The target was the ribonuclease VapC from Planctomycetota: MSLYVVDASVGIKWFLPEAGAADALRLQDAHHELHVPTLFDAEVTNVLWKRVRRGDLSRTDADDLVARLPPLPVTRHPQLPLLPTAFEFACRMDRSVYDGLYLALAKHLTGQMVTADERLVNSLAGTPLATFVLLLRDLP

The starting design was a 75-residue minibinder: MKKRKKKETEEEKKEREKLIKRLKRNIGFNKSMLEFLRDRIPDKNPDLFKDIIKHWEEHINKLEKELKAAEEKEK

The two are predicted to dock like this:
Amino acid sequence: MSLYVVDASVGIKWFLPEAGAADALRLQDAHHELHVPTLFDAEVTNVLWKRVRRGDLSRTDADDLVARLPPLPVTRHPQLPLLPTAFEFACRMDRSVYDGLYLALAKHLTGQMVTADERLVNSLAGTPLATFVLLLRDLP
Amino acid sequence: MKKRKKKETEEEKKEREKLIKRLKRNIGFNKSMLEFLRDRIPDKNPDLFKDIIKHWEEHINKLEKELKAAEEKEK
């Protein structure tokens, strides 16, 4: 059984028809445990709002998609216990606390953060944190 | 025809029951999403949209086969 922490760049592919959907569906294998910090829901909702602002998604469709977040088959984790580790990771990586939260959860669960952000993955290559991150297209 | 099964350990039964629960949850979510995609997302890229719908259908079929197999292992 594989354990993955899913970031919003991957999670949005379960709601909108875009590139990488097949890899994101493979992540939903029933033998995978999928985990997110509660920040994930806000980030996905914000992506939907940006699509409405651009005219790429109707308000009615966005309302329906937001209502589909609660039944998404992921385990949600509170963020407060993760903040000290998330801050440490943000400082070590010179990246946001938001990226740090996903990595902190992955470390806590001894799993991997799955992301579509190639720059994040490349920035961690060769560091001890590299074992906690996986690019979506490299999913086994 | 022949459905004689080896006796599951209690640990194996517990893991199978967890798998069945996850499969049902995943199937339910993804069937709902497929209906939404078919009925509401506009056809801006019809060929890409068709491919994505096919991926969803294939994913659901895979999960349903796994569910059937897991439910038939014991009783």

The binder's two helices lay across a site with a hydrophobic middle, formed by target W14, F15, P17, L25 and L65. Target Q28 to H32 and the P71 to P73 loop bordered one end, and a stretch bearing the charged D56, D61, D64 and R68 ran toward the other. All structures and outcomes here were computed, not measured, and real binding may differ.

The first variant was L19->G/R25->M. In the binder's first helix, L19 had rested against target A30 and H31, and R25 against target P73. With these swaps made, the binder was predicted to bind worse. M25 still met target P73, but G19 made no lasting contact, and binder R22 lost its hydrogen bond to the target A30 backbone. Glycine may have loosened this end of the helix. The starting sequence remained the working design.

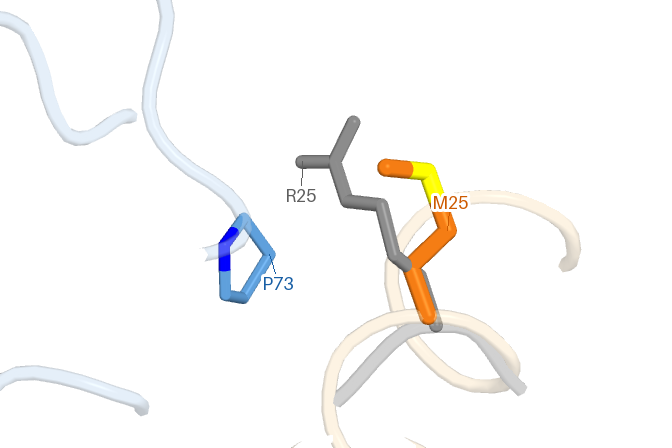
R25->M is shown beside target P73, with the old side chain gray, the new one orange and the target blue. Throughout, dashed lines are the polar contacts of just the one model drawn; the text follows the consensus of the predictions, so the two can differ.

R25->K/F29->Q changed two binder residues lying on target P73, with F29 also reaching target F15 and L72. Predicted binding after the swaps was far weaker. The binder could not be placed reliably, leaving no new contacts to read. Since lysine kept the charge at 25, losing the aromatic ring from a hydrophobic patch was the likelier cause.

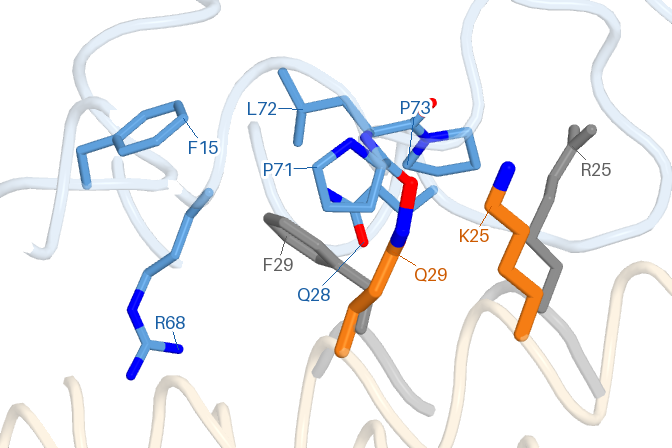
F29->Q and R25->K are shown with target F15, L72 and P73.

In R25->V/M33->E/H55->F, binder R25 had touched target P73, M33 target F15 and L65, and the second helix's H55 target A22. When modelled, the combination hurt binding badly. No dependable arrangement emerged. Burying a carboxylate beside target F15 was a plausible cause, though the three swaps were not separated.

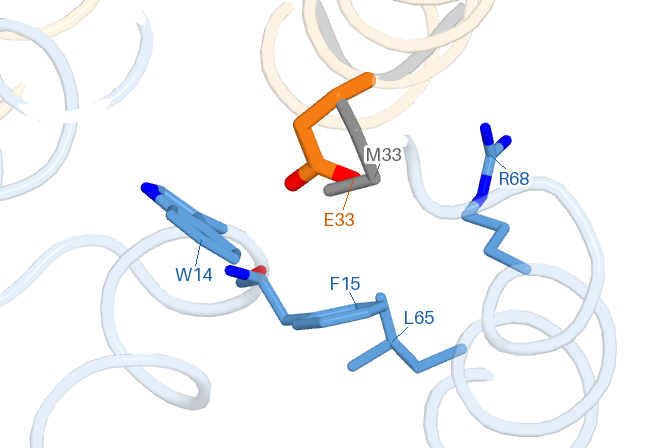
M33->E is shown with target W14, F15, L65 and R68.

I41->L/H55->Y paired binder I41, which had no consistent partner, with H55, which lay on target A22. Following the swaps, predicted binding was essentially unaltered. L41 reached target P17 and Y55 stayed on target A22, apparently too small a change to matter. Neither was kept.

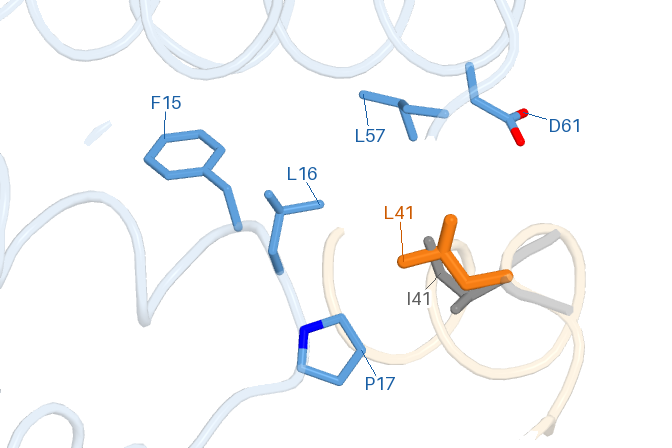
I41->L is shown near target P17, L57 and D61.

R22->Y/R40->Y/I52->F altered binder residues that had supplied, respectively, a hydrogen bond to the target A30 backbone, a salt bridge to target D64, and packing on target P17, E18 and A21. With all three made, the binder was expected to bind about equally well. Y22 bonded to the target Q28 backbone, Y40 lay against target P17, L57 and D61, and F52 met target L16, P17 and A21. Binder L19 and L23 lost their contacts, so gains and losses may have cancelled. The working design was unchanged.

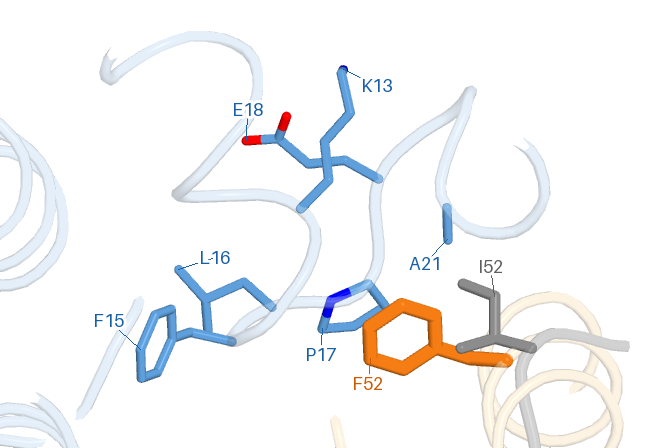
I52->F is shown with target L16, P17, E18 and A21.

K7->N/E10->P changed two residues near the binder's N terminus, neither in regular contact with the target. Computed binding afterward was about the same. The new residues also stayed off the target, which probably explained the result, and they were not retained.

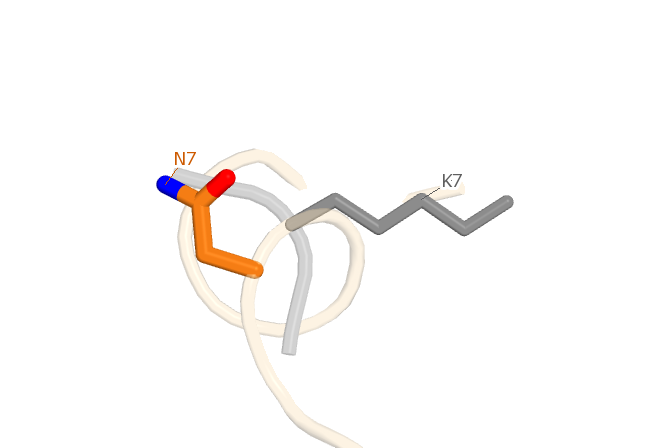
K7->N is shown, with no target residue near enough to draw.

In L37->F/H59->F, binder L37 had only grazed target P17, while H59 lay on target L25 and Q28. The pair was evaluated and predicted to help binding. F37 settled against target P17, F59 covered target L25, Q28 and D29, and binder W56 gained target A21. Aromatic rings stack well on proline, and phenylalanine probably suited a leucine neighbour better than histidine did, but neither swap could be credited alone. This became the working design.

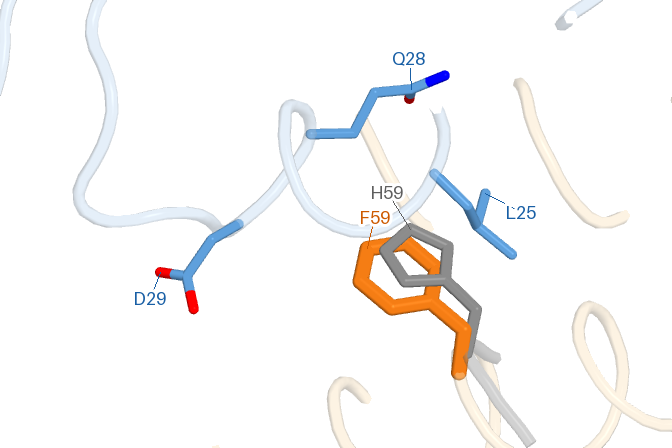
H59->F is shown with target L25, Q28 and D29.

F29->W/I41->L/W56->M involved binder F29, on target F15, L72 and P73, the unengaged I41, and W56, on target W14, A21 and L25. Following these swaps, modelled binding was little changed. W29 added target W14 and P71 and a hydrogen bond to the target R68 backbone, while binder S32 lost its backbone bond to that arginine. L41 only brushed the surface, and M56 kept just target L25. A gain at 29 may have offset a loss at 56. The variant was set aside.

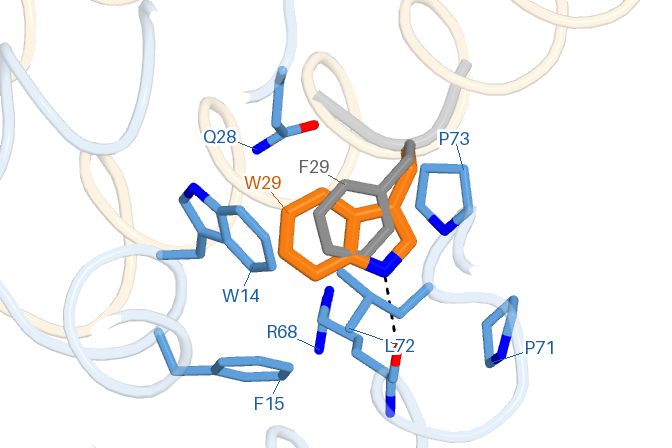
F29->W is shown with target W14, F15, R68 and P71 to P73.

In L19->F/F36->V/F37->L, binder L19 had touched target A30 and H31, F36 had spanned target D61, D64, L65 and R68, and F37 had met target P17. With these swaps, the binder was predicted to bind worse. F19 and L37 kept the same partners, but V36 fell short of target D61, and binder F29 slipped off target F15. Two smaller side chains probably filled the interface less well.

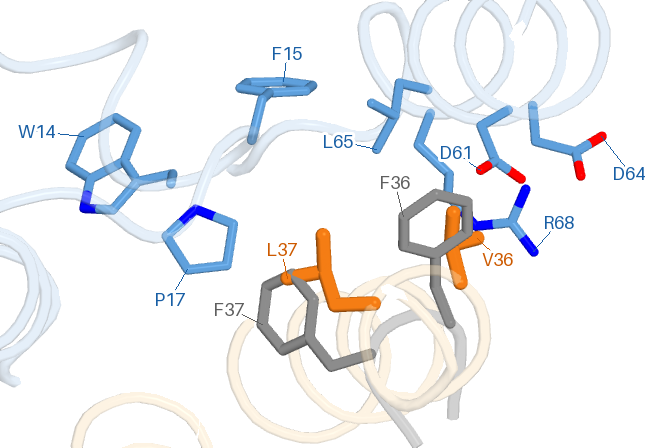
F36->V and F37->L are shown with target P17, D61, D64, L65 and R68.

R22->I/F59->N replaced the binder arginine that touched target M1 and bonded to the target A30 backbone, and the ring over target L25, Q28 and D29. Predicted binding after this was weaker. I22 only leaned on target A30, and N59 kept target L25 and bonded to the target Q28 backbone, while binder N26 lost its own bond there. The new polar contact apparently did not repay the lost packing and bonds.

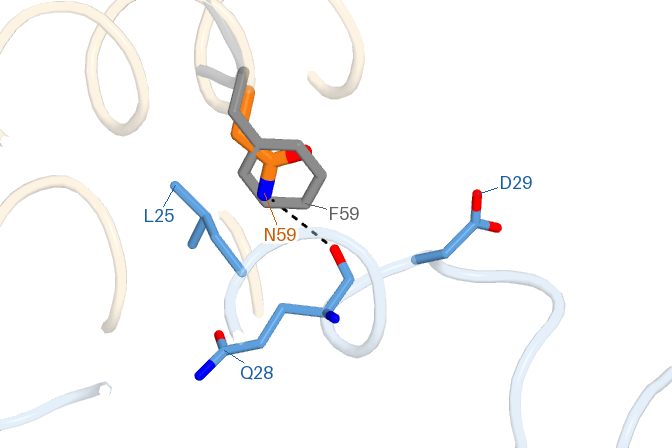
F59->N is shown with target L25, Q28 and D29.

F29->W/W56->M changed the binder rings on target F15, L72 and P73 and on target W14, A21 and L25, this time leaving I41 alone. In the prediction, the pair neither clearly helped nor hurt binding. W29 again spread further and bonded to the target R68 backbone, while M56 held only target L25. The matching outcome suggested that L41 had added little to this pair. The working design stood.

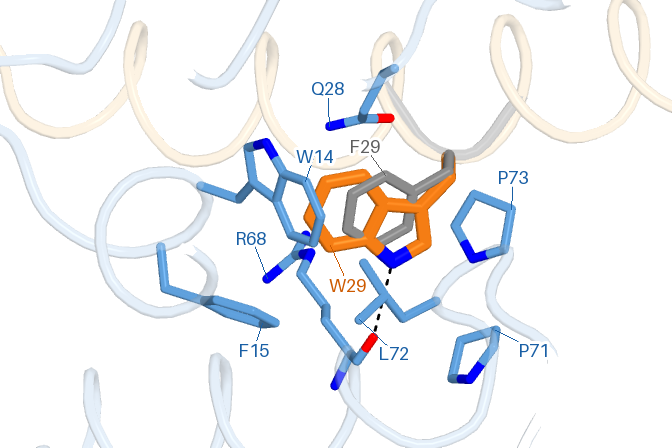
F29->W is shown among target W14, F15, R68 and P71 to P73.

In M33->V/F36->E, binder M33 had lain on target F15 and R68, and F36 along target D61, D64, L65 and R68. Following the swaps, computed binding was sharply reduced. V33 merely skimmed target W14 and R68. E36 formed a salt bridge with target R68 but sat close to the like-charged target D64. Repulsion and lost hydrophobic packing probably outweighed the new ion pair.

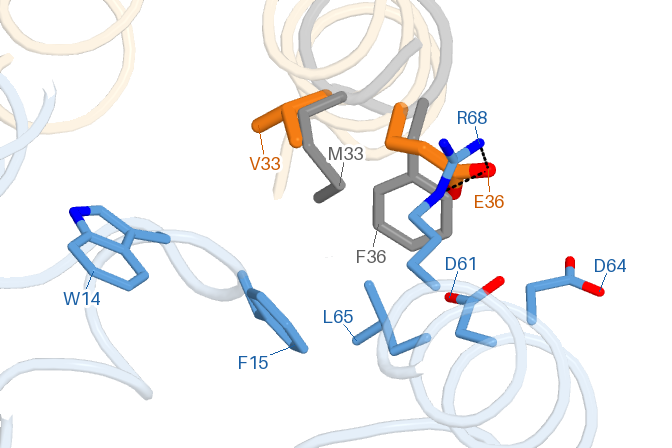
F36->E and M33->V are shown with target F15, D64, L65 and R68.

F37->L/L48->A/F59->M changed binder F37, on target P17, the loop residue L48, on target E18, and F59, on target L25, Q28 and D29. With these made, the binder was expected to bind far worse. L37 still met target P17, but A48 lost contact and M59 scarcely reached target L25. This fitted a need for the rings at 37 and 59, though the loop swap may have contributed.

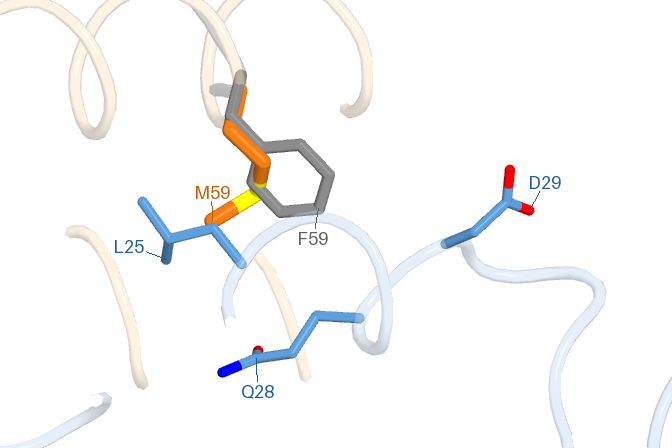
F59->M is shown with target L25, Q28 and D29.

In F29->E/R40->Q, binder F29 had sat on target F15, L72 and P73, and R40 had formed salt bridges with target D61 and D64. Modelled binding after the swaps was far weaker. The binder's position became uncertain. A charge in the hydrophobic patch was the likely problem, perhaps compounded by losing the salt bridges.

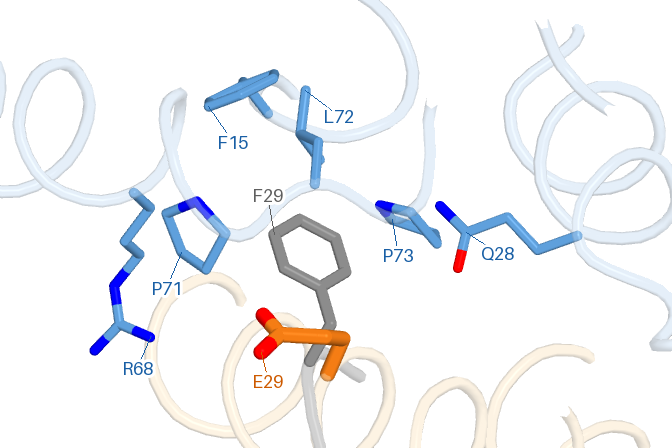
F29->E is shown with target F15, L72 and P73.

N30->A/R40->K changed the binder asparagine bonded to target Q28 and the arginine paired with target D61 and D64. On evaluation, the swaps had little effect on predicted binding. A30 made no lasting contact, while K40 kept the salt bridge to target D61. The hydrogen bond from position 30 thus seemed dispensable, and lysine adequate at 40. Neither was carried forward.

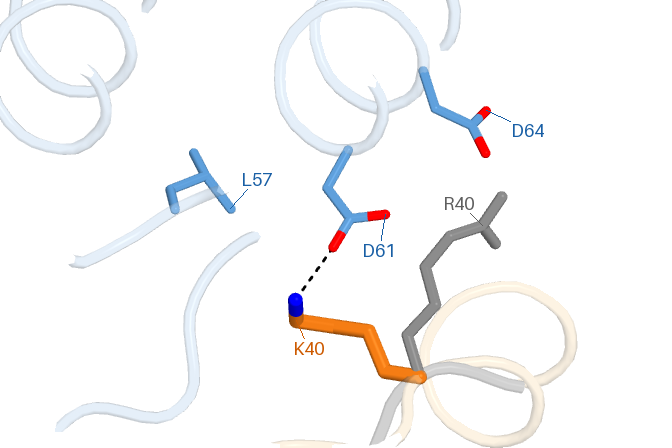
R40->K is shown with target L57, D61 and D64.

In R22->L/F29->L/K62->Y, binder R22 had engaged target M1 and A30, F29 target F15, L72 and P73, and K62 target D29 through a salt bridge. Following the swaps, predicted binding was greatly reduced. L29 touched only target P71, L22 met target A30 without a hydrogen bond, and Y62 traded the salt bridge for a hydrogen bond and packing. Leucine was probably too small at 29, although the other losses could have shared the blame.

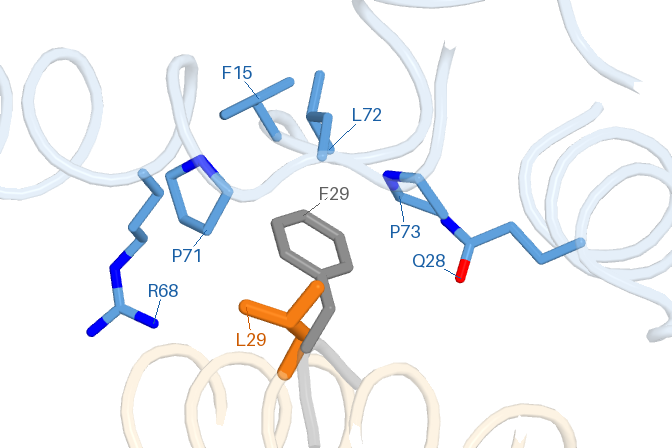
F29->L is shown with target F15 and P71 to P73.

F29->W/I41->L/K44->Y changed the binder ring on target F15, L72 and P73, along with two residues late in the first helix that had no consistent partners. With these swaps, the binder was predicted to bind better. W29 made its wider contacts and its bond to the target R68 backbone, and L41 met target P17. Y44 lay against target D56, L57 and D61 and hydrogen-bonded to target S58 and D61. Binder N45 and W56 also picked up target P17. The gain may have come from the tyrosine's new foothold, from having W29 while keeping W56, or from both. All three swaps were kept.

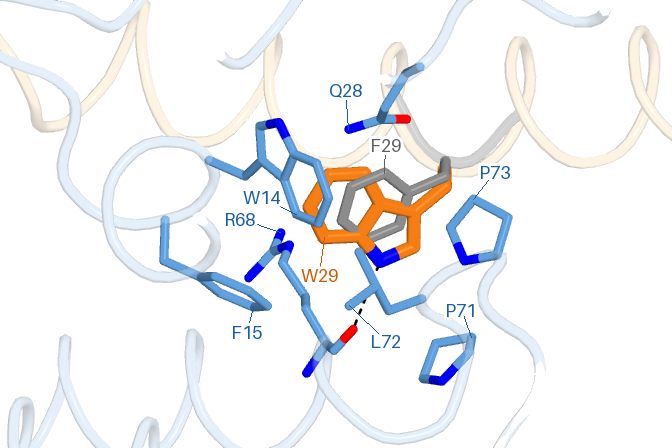
F29->W is shown beside target W14, F15, R68 and P71 to P73.

The best design carried F29->W/L37->F/I41->L/K44->Y/H59->F and was predicted to bind far better than the start, with a confidently modelled interface.

Its sequence was: MKKRKKKETEEEKKEREKLIKRLKRNIGWNKSMLEFFRDRLPDYNPDLFKDIIKHWEEFINKLEKELKAAEEKEK

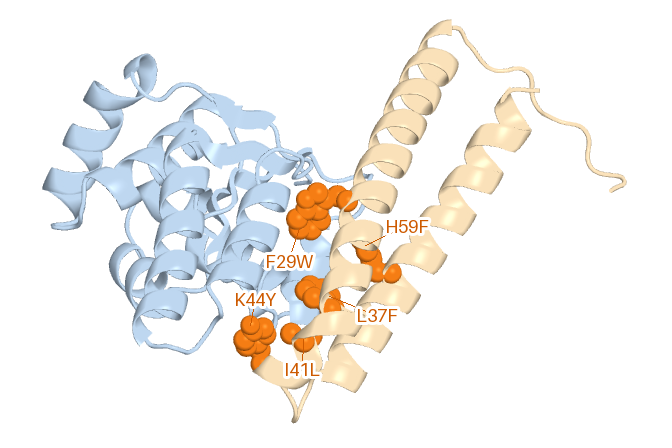
The final complex is shown with the target pale blue, the binder pale orange and side chains that differ from the start as orange spheres.

The predictions favored large aromatic side chains along both binder helices. Position 29 appeared the most demanding: phenylalanine or tryptophan suited the patch at target F15, L72 and P73, while every variant with glutamine, glutamate or leucine there fared far worse. The favored core also had binder M33 on target F15, F36 across target D61 to R68, F37 on target P17, W56 on target W14 and L25, and F59 over target L25 to D29. At the rim, the best design placed Y44 by target S58 and D61, a positive charge at 40 by target D61, K62 by target D29, and R22 at the target A30 backbone. Binder positions 30, 40, 41, 52 and 55 tolerated some change.

The predictions disfavored acidic residues at binder 29, 33 and 36, smaller side chains at 29, 36, 37 and 59, and glycine at 19. Because every variant combined swaps, these preferences for single positions remained inferences.